# Point mutations in a minibinder against a protein adenylyltransferase

The starting design is an 85-residue helical minibinder that rests its first and third helices against a helix of the protein adenylyltransferase from Methanobacterium subterraneum.

Target sequence: MKREIREQVEKFLEKQDAVVLSYLFGSVAQQRAGKLSDVDLAVYLDETLNSYEKFDLELGLLSDLGDIIGTDRVDLVVMNDAPISLNFEVINANHPLFIRDKDL

Starting design: MSEEEYEELVSEAKRLVEEIEEGRSPPSIEYSEERFDELERVVEEDEEFEKYRDILKRMLDYLYRKSRAEREEEEAEEAEEEASQ

The two are predicted to dock like this:
């Protein structure tokens, strides 16, 4: 992912109050992406969101991220509801895009 | 379209509402292009879905876009196979 696009994604995610964490993972994170590769993103969302709010936010994120990145080949994992093995893969890849810092 | 076909579309849209209410991630459902058009019309026109209309339309658009991206990928793979001789 180009640096300028990554910066736009990071600024976009910062503005989404309900997004607590975000990671890049999969082939794009490993710098092995071809032109047909998906962009794999993960987010951890605010736990106070109800089912409708999470679903609506997920759809909105997919649409806006697709516009920013310039592809409809974006996959989004919501870590709150994902299997432990997938969340381990995401964390182990260790490519954070955004971490909402509560200044202590 | 027949009344039976309409009622099937209404039932399918209601199932999508249940997916939203249960908080699952957007489903991996494939419909034909004709069926996407029919569902979108029902969601837009039927008053039963007024409360969920916006989120249902976004879900159908997402599913349609994803289905198109998969078809384009398959077509590109076929073209590469034909060109490799």
């Amino acid at each position: 992912m180009k640096r300028e696009i990554r910066e736009q994604v990071e600024k976009f995610l910062e503005k989404q109050d309900a997004v607590v964490l975000s990671y890049l993972f999969g082939s794009v994170a490993q710098q092995r992406a071809g032109k047909l590769s998906d962009v794999d993103l993960a987010v951890y969302l605010d736990e106070t969101l109800n089912s409708y709010e999470k679903f609506d936010l997920e759809l909105g994120l997919l649409s806006d991220l697709g516009d920013i990145i310039g592809t409809d080949r974006v996959d989004l994992v919501v870590m709150n509801d994902a299997p432990i093995s997938l969340n381990f893969e995401v964390i182990n890849a260790n490519h954070p895009l955004f971490i909402r810092d509560k200044d202590l | 379209m027949s009344e039976e076909e309409y009622e099937e579309l209404v039932s399918e849209a209601k199932r999508l509402v249940e997916e939203i209410e249960e908080g699952r991630s957007p489903p991996s459902i494939e419909y034909s292009e004709e069926r996407f058009d029919e569902l979108e019309r029902v969601v837009e026109e039927d008053e039963e879905f007024e409360k969920y209309r916006d989120i249902l339309k976004r879900m159908l658009d997402y599913l349609y876009r994803k289905s198109r991206a998969e078809r384009e990928e398959e077509e590109a793979e076929e073209a590469e196979e034909e060109a490799s001789q």

Binder Ile20, Pro26, Ile55, Met59 and Tyr62 cover a hydrophobic patch formed by target Tyr52, Phe55, Leu59 and Leu62. Around it, binder Arg58, Arg65 and Lys66 pair with target Asp56, Asp72 and Asp75, respectively. All structures and binding effects are computed, and none has been tested experimentally.

## Trial 1: Glu19Val

Binder Glu19, in the first helix, only grazes target Phe55. With valine here, predicted binding gets worse. No reliable pose emerges; valine's low helix propensity may matter more than the marginal contact.

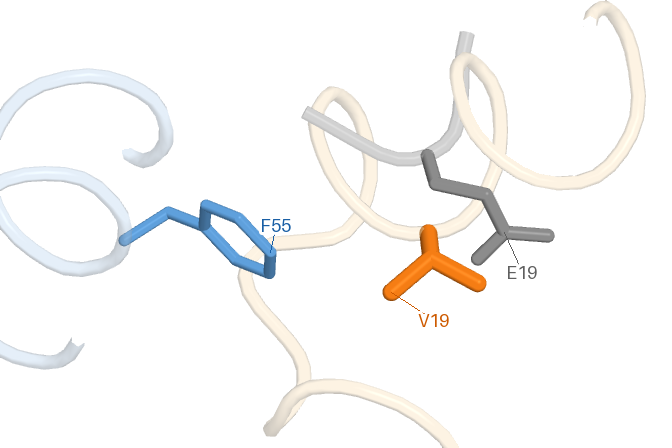
Glu19Val beside target Phe55, with the old side chain gray, the new one orange and target residues blue. Here and below, any dashes link polar atoms that lie close in one sampled model; a bond that most other predictions lack is treated as absent in the text.

## Trial 2: Tyr62Phe

Binder Tyr62, in the third helix, lies against target Leu59 and Leu62. The Tyr62Phe variant's predicted affinity sinks below the running best. Its placement is uncertain, but since the ring is retained, the hydroxyl appears to matter.

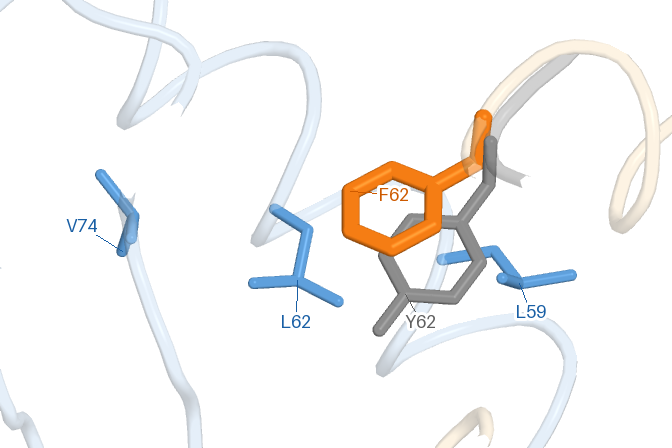
Tyr62Phe with target Leu59, Leu62 and Val74.

## Trial 3: Ile55Pro

Binder Ile55, in the third helix, nestles among target Tyr52, Phe55, Asp56 and Leu59. Introduced into the running best, Ile55Pro produces a loss in computed binding. The complex is poorly defined, plausibly because proline disturbs the helix and offers less hydrophobic surface.

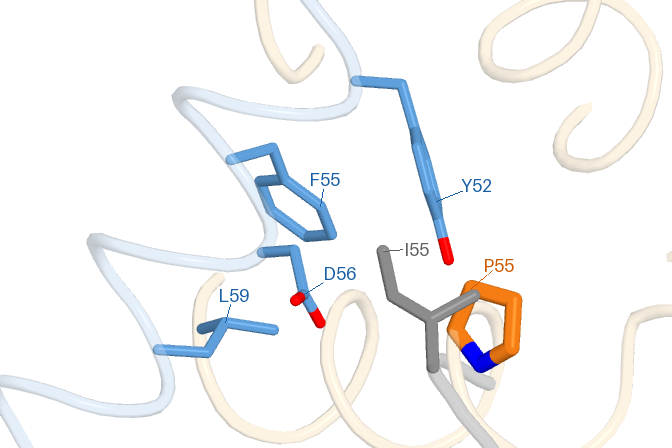
Ile55Pro with target Tyr52, Phe55, Asp56 and Leu59.

## Trial 4: Arg58Gln

Binder Arg58 forms a salt bridge from the third helix to target Asp56. Introduced into the binder, Arg58Gln gives a modeled affinity that is compromised. No dependable pose results, and neutral glutamine's inability to keep the charge pair is a likely cause.

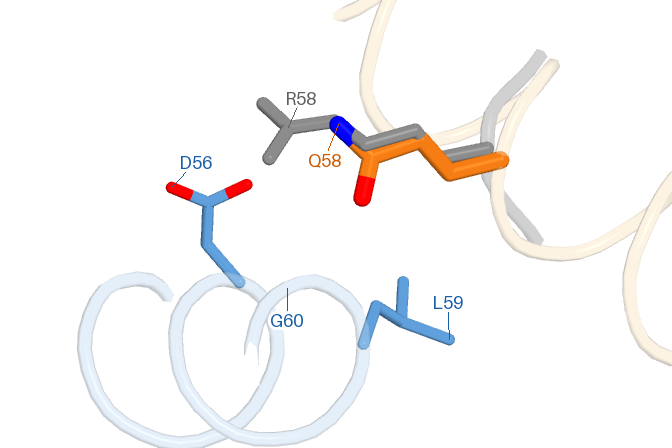
Arg58Gln laid onto the earlier design's pose, with target Asp56, Leu59 and Gly60.

## Trial 5: Ile55Lys

This mutation returns to binder Ile55 and its contacts with target Tyr52, Phe55, Asp56 and Leu59. If lysine is introduced, the predicted verdict for binding is impairment. The variant cannot be placed reliably. Despite the nearby aspartate, this mostly nonpolar site seems to favor isoleucine's hydrophobic bulk.

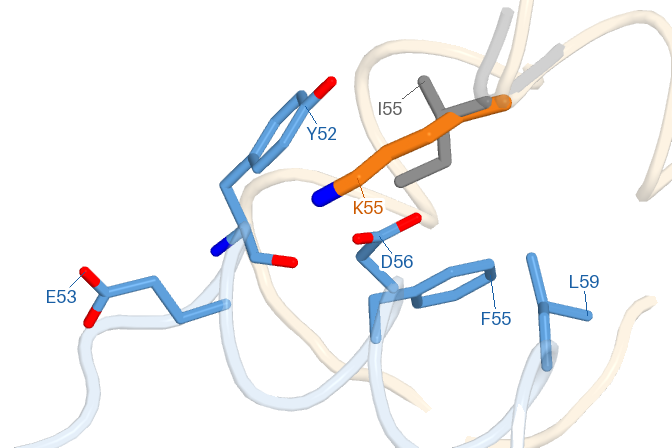
Ile55Lys laid onto the earlier design's pose, with target Tyr52, Glu53, Phe55, Asp56 and Leu59.

## Trial 6: Tyr52Gln

Binder Tyr52, in a loop, leans on the target's own Tyr52. When it comes to Tyr52Gln, binding is expected to get worse. The binding mode is unresolved, perhaps because glutamine cannot replace the contact between aromatic rings.

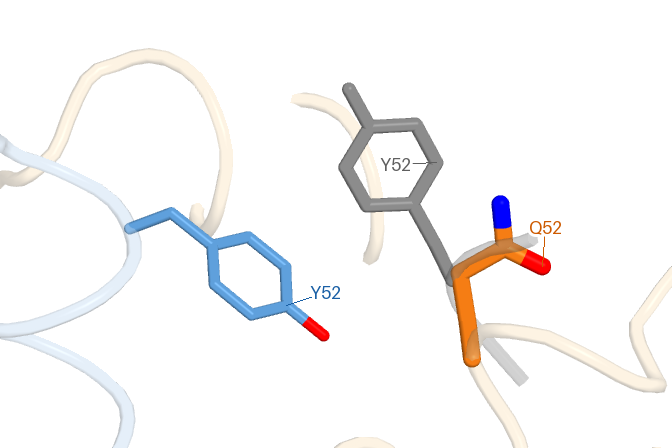
Binder Tyr52Gln beside target Tyr52.

## Trial 7: Glu73Ala

Binder Glu73, far along the third helix, touches target Arg73. The Glu73Ala variant's predicted affinity rises far above the running best, and the mutation is carried forward.

Alanine still touches target Arg73, and elsewhere binder Gly23 gains a backbone hydrogen bond to target Lys54. Although oppositely charged, the glutamate makes no salt bridge to the arginine in the starting model. A small, helix-favoring residue may therefore sacrifice little while letting the binder settle better.

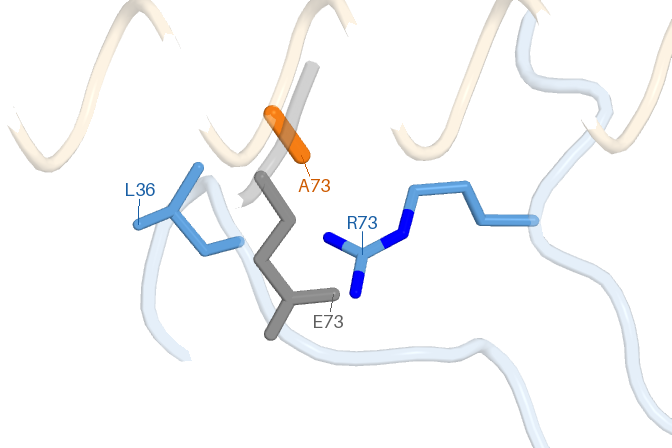
Glu73Ala with target Leu36 and Arg73.

## Trial 8: Tyr52Phe

Binder Tyr52, which meets target Tyr52, now loses only its hydroxyl. In the running best, Tyr52Phe produces a loss in predicted binding. The rings still meet, but binder Gly23, Pro26 and Arg58 lose contacts with target Lys54, Leu62 and Leu59, respectively. The hydroxyl may help position the binder.

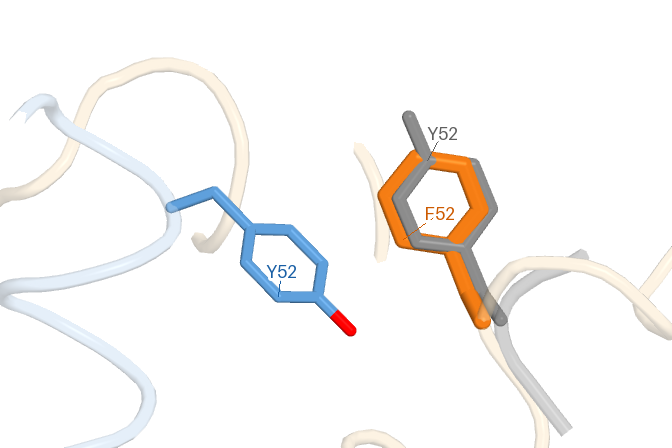
Binder Tyr52Phe beside target Tyr52.

## Trial 9: Ala69Leu

Binder Ala69, in the third helix, sits against Asp72 in a target loop. Ala69Leu gives a computed affinity that is severely compromised. No credible pose is found, suggesting that leucine is too bulky for this spot beside a charged residue.

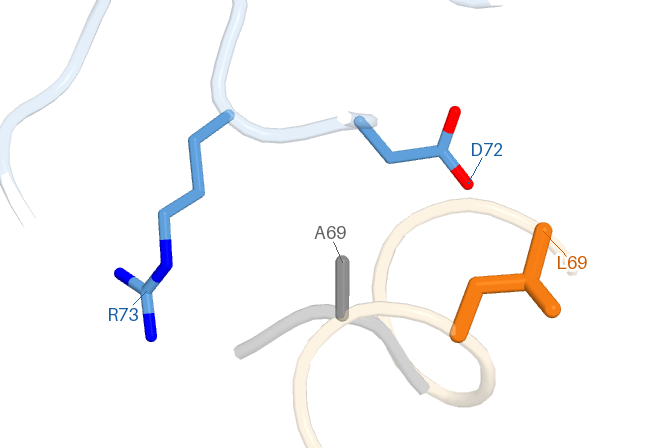
Ala69Leu with target Asp72 and Arg73.

## Trial 10: Met59Leu

Binder Met59 reaches from the third helix to target Phe55 and Leu59. If Met59Leu is introduced, the predicted verdict is a large improvement, and it joins Glu73Ala in the running best.

Leucine keeps both partners, while binder Arg65 loses a hydrogen bond to target Ser63. These contacts do not explain the gain. Branched and less flexible than methionine, leucine may fit the hydrophobic patch at a lower cost in mobility.

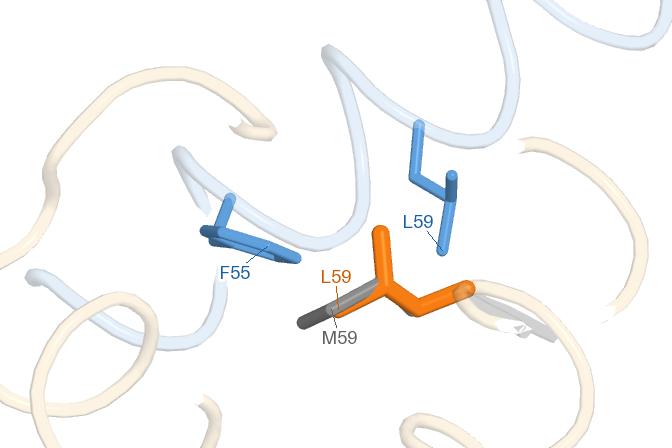
Binder Met59Leu with target Phe55 and Leu59.

## Trial 11: Lys51Phe

Binder Lys51, in a loop, has no lasting contact with the target. With phenylalanine here, modeled binding gets much worse.

The ring merely brushes target Tyr52. Binder Arg65 and Lys66 gain hydrogen bonds to target Ser63 and the Val74 backbone, but binder Gly23, Pro26 and Pro27 lose their hold on target Lys54, Leu62 and Phe55. The losses along this loop apparently outweigh the new bonds.

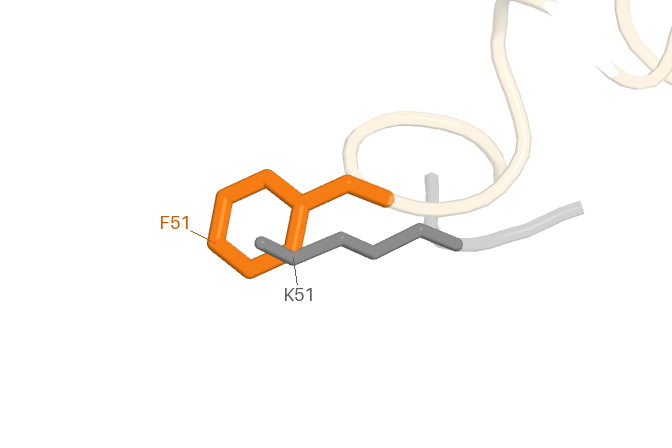
Lys51Phe, with no target residue close enough to be drawn.

## Trial 12: Tyr52Phe alongside Met59Leu

Binder Tyr52, still against target Tyr52, again becomes phenylalanine, now with Met59Leu present. The variant's expected affinity falls below the running best. Ring contact persists and binder Ala73 reaches target Leu36, but binder Pro26 again parts from target Leu62. The repeat supports a role for the hydroxyl.

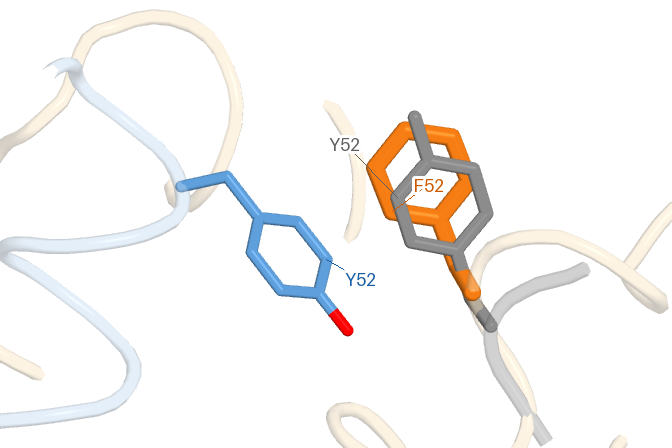
Binder Tyr52Phe next to target Tyr52.

## Trial 13: Glu21Met

Binder Glu21, in the first helix, makes a backbone hydrogen bond to target Ser51. Introduced into the running best, Glu21Met produces a large loss in predicted binding.

Methionine only skims target Ser51 and Tyr52, and the bond disappears. Binder Gly23, Pro26 and Ile55 also lose contacts with target Lys54, Leu62 and Phe55. Glutamate may suit this site near the start of the target helix, where negative charge is generally favorable.

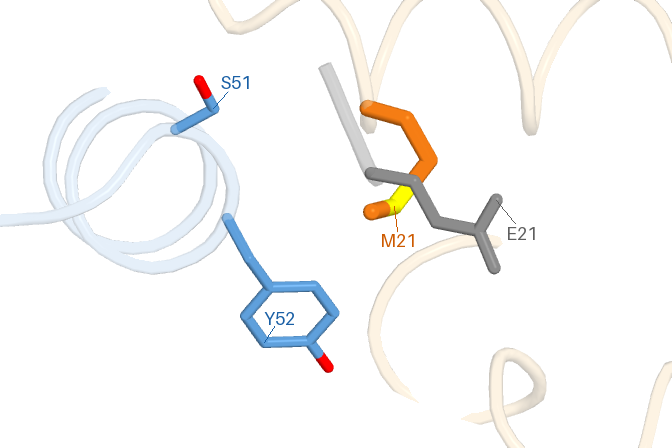
Glu21Met with target Ser51 and Tyr52.

## Trial 14: Tyr62Arg

Binder Tyr62 covers target Leu59 and Leu62. Replacing it with arginine gives a modeled affinity that is reduced.

Arginine keeps both contacts and hydrogen-bonds to the backbone of target Asp72 and Val74, while binder Arg65 and Lys66 gain contacts with target Ser63 and Arg73. However, binder Glu21 and Gly23 lose their backbone hydrogen bonds, and binder Pro26 leaves target Leu62. Tyrosine may be better at keeping both ends of the interface seated.

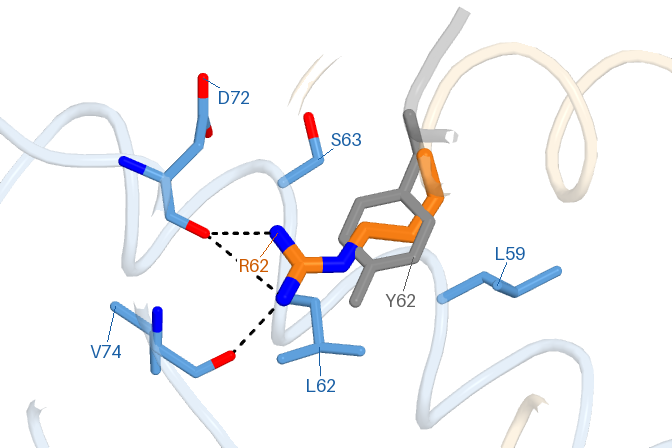
Tyr62Arg with target Leu59, Leu62, Ser63, Asp72 and Val74.

## Trial 15: Pro26Leu

Binder Pro26, in a loop, fits against target Phe55, Glu58, Leu59 and Leu62. If leucine is introduced, the computed verdict for binding is severe impairment.

Leucine retains all of these but target Leu62, and binder Gly23 and Ser25 lose hydrogen bonds to target Lys54 and Glu58. Proline's rigidity probably holds the loop in shape for these contacts.

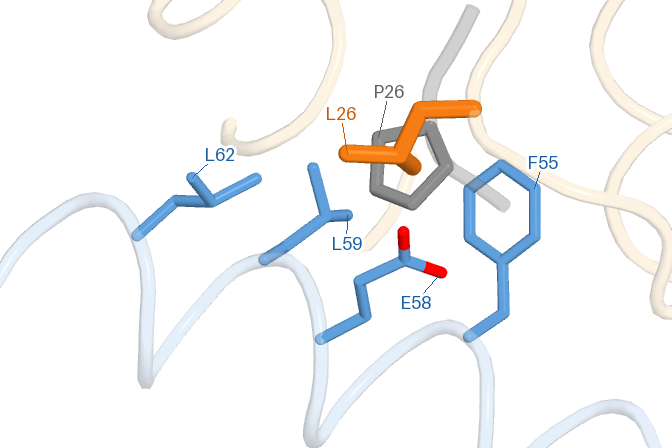
Pro26Leu with target Phe55, Glu58, Leu59 and Leu62.

## Trial 16: Glu34Arg

Binder Glu34, in the second helix, makes no persistent target contact. When it becomes arginine, predicted binding gets much worse.

Arginine also finds no stable partner, yet the binder shifts. Its Gly23 loses the bond to target Lys54, and its Glu70 loses a salt bridge to target Arg73 while escaping the like charge of target Asp38. The charge reversal presumably acts indirectly, in a way the contacts do not reveal.

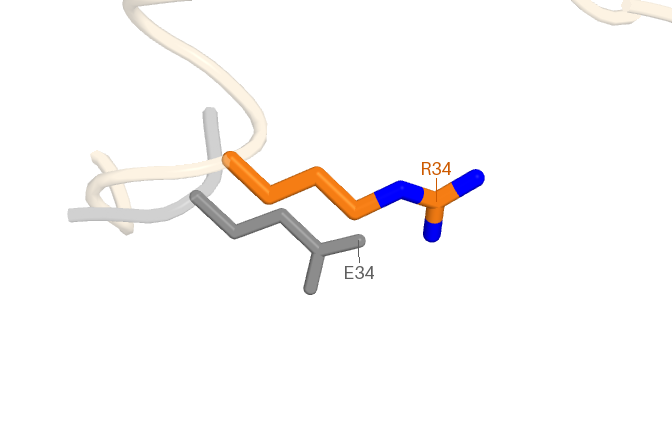
Glu34Arg, with no target residue near enough to be shown.

## Trial 17: Asp54Arg

Binder Asp54, in the third helix, does not consistently touch the target. The Asp54Arg variant's predicted affinity drops below the running best.

Arginine forms a salt bridge with target Asp56, and binder Arg65 bonds to target Ser63. Meanwhile, binder Gly23, Pro26 and Pro27 lose contacts with target Lys54, Leu62 and Phe55, so the new charge pair may come at that loop's expense.

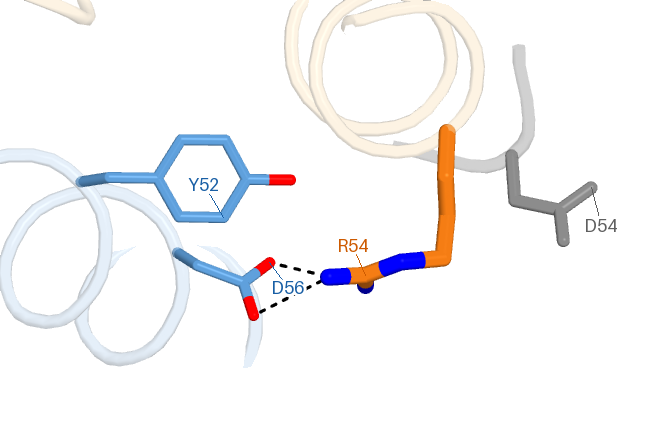
Asp54Arg with target Tyr52 and Asp56.

## The design carrying Met59Leu and Glu73Ala

The overall best design combines Met59Leu and Glu73Ala. Its interface is modeled with confidence, and it is predicted to bind far better than the starting design.

Final sequence: MSEEEYEELVSEAKRLVEEIEEGRSPPSIEYSEERFDELERVVEEDEEFEKYRDILKRLLDYLYRKSRAEREAEEAEEAEEEASQ

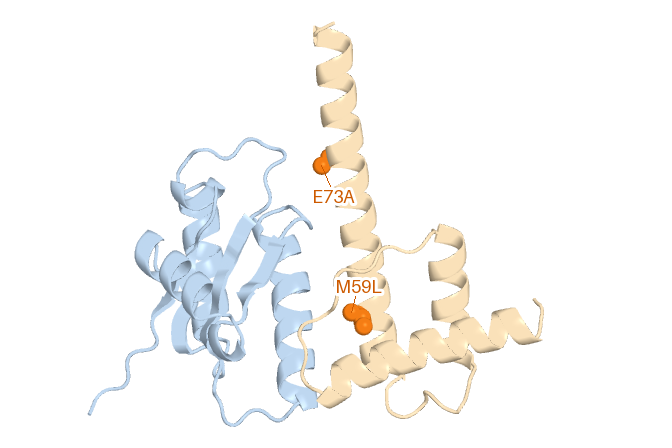
The whole final complex, with the target pale blue, the binder pale orange and the Met59Leu and Glu73Ala side chains as orange spheres.

## What the predictions favor

The predictions favor hydrophobic side chains over target Phe55 and Leu59, with isoleucine at binder position 55 and leucine at 59. Tyrosine is preferred at binder positions 52 and 62, where phenylalanine falls short. Basic binder residues face the surrounding aspartates, although only Arg58 is probed directly. Near target Asp72 and Arg73, alanine is favored at binder positions 69 and 73.

At the other end, the models favor keeping binder Glu21 and the loop from Gly23 to Pro27, whose contacts erode in many variants with weaker predicted binding. They argue against proline or lysine at binder position 55, bulk at 69, and new polar contacts gained at that loop's expense. Binder positions without steady target contact also call for caution, as Glu34Arg, Lys51Phe and Asp54Arg all lower predicted binding.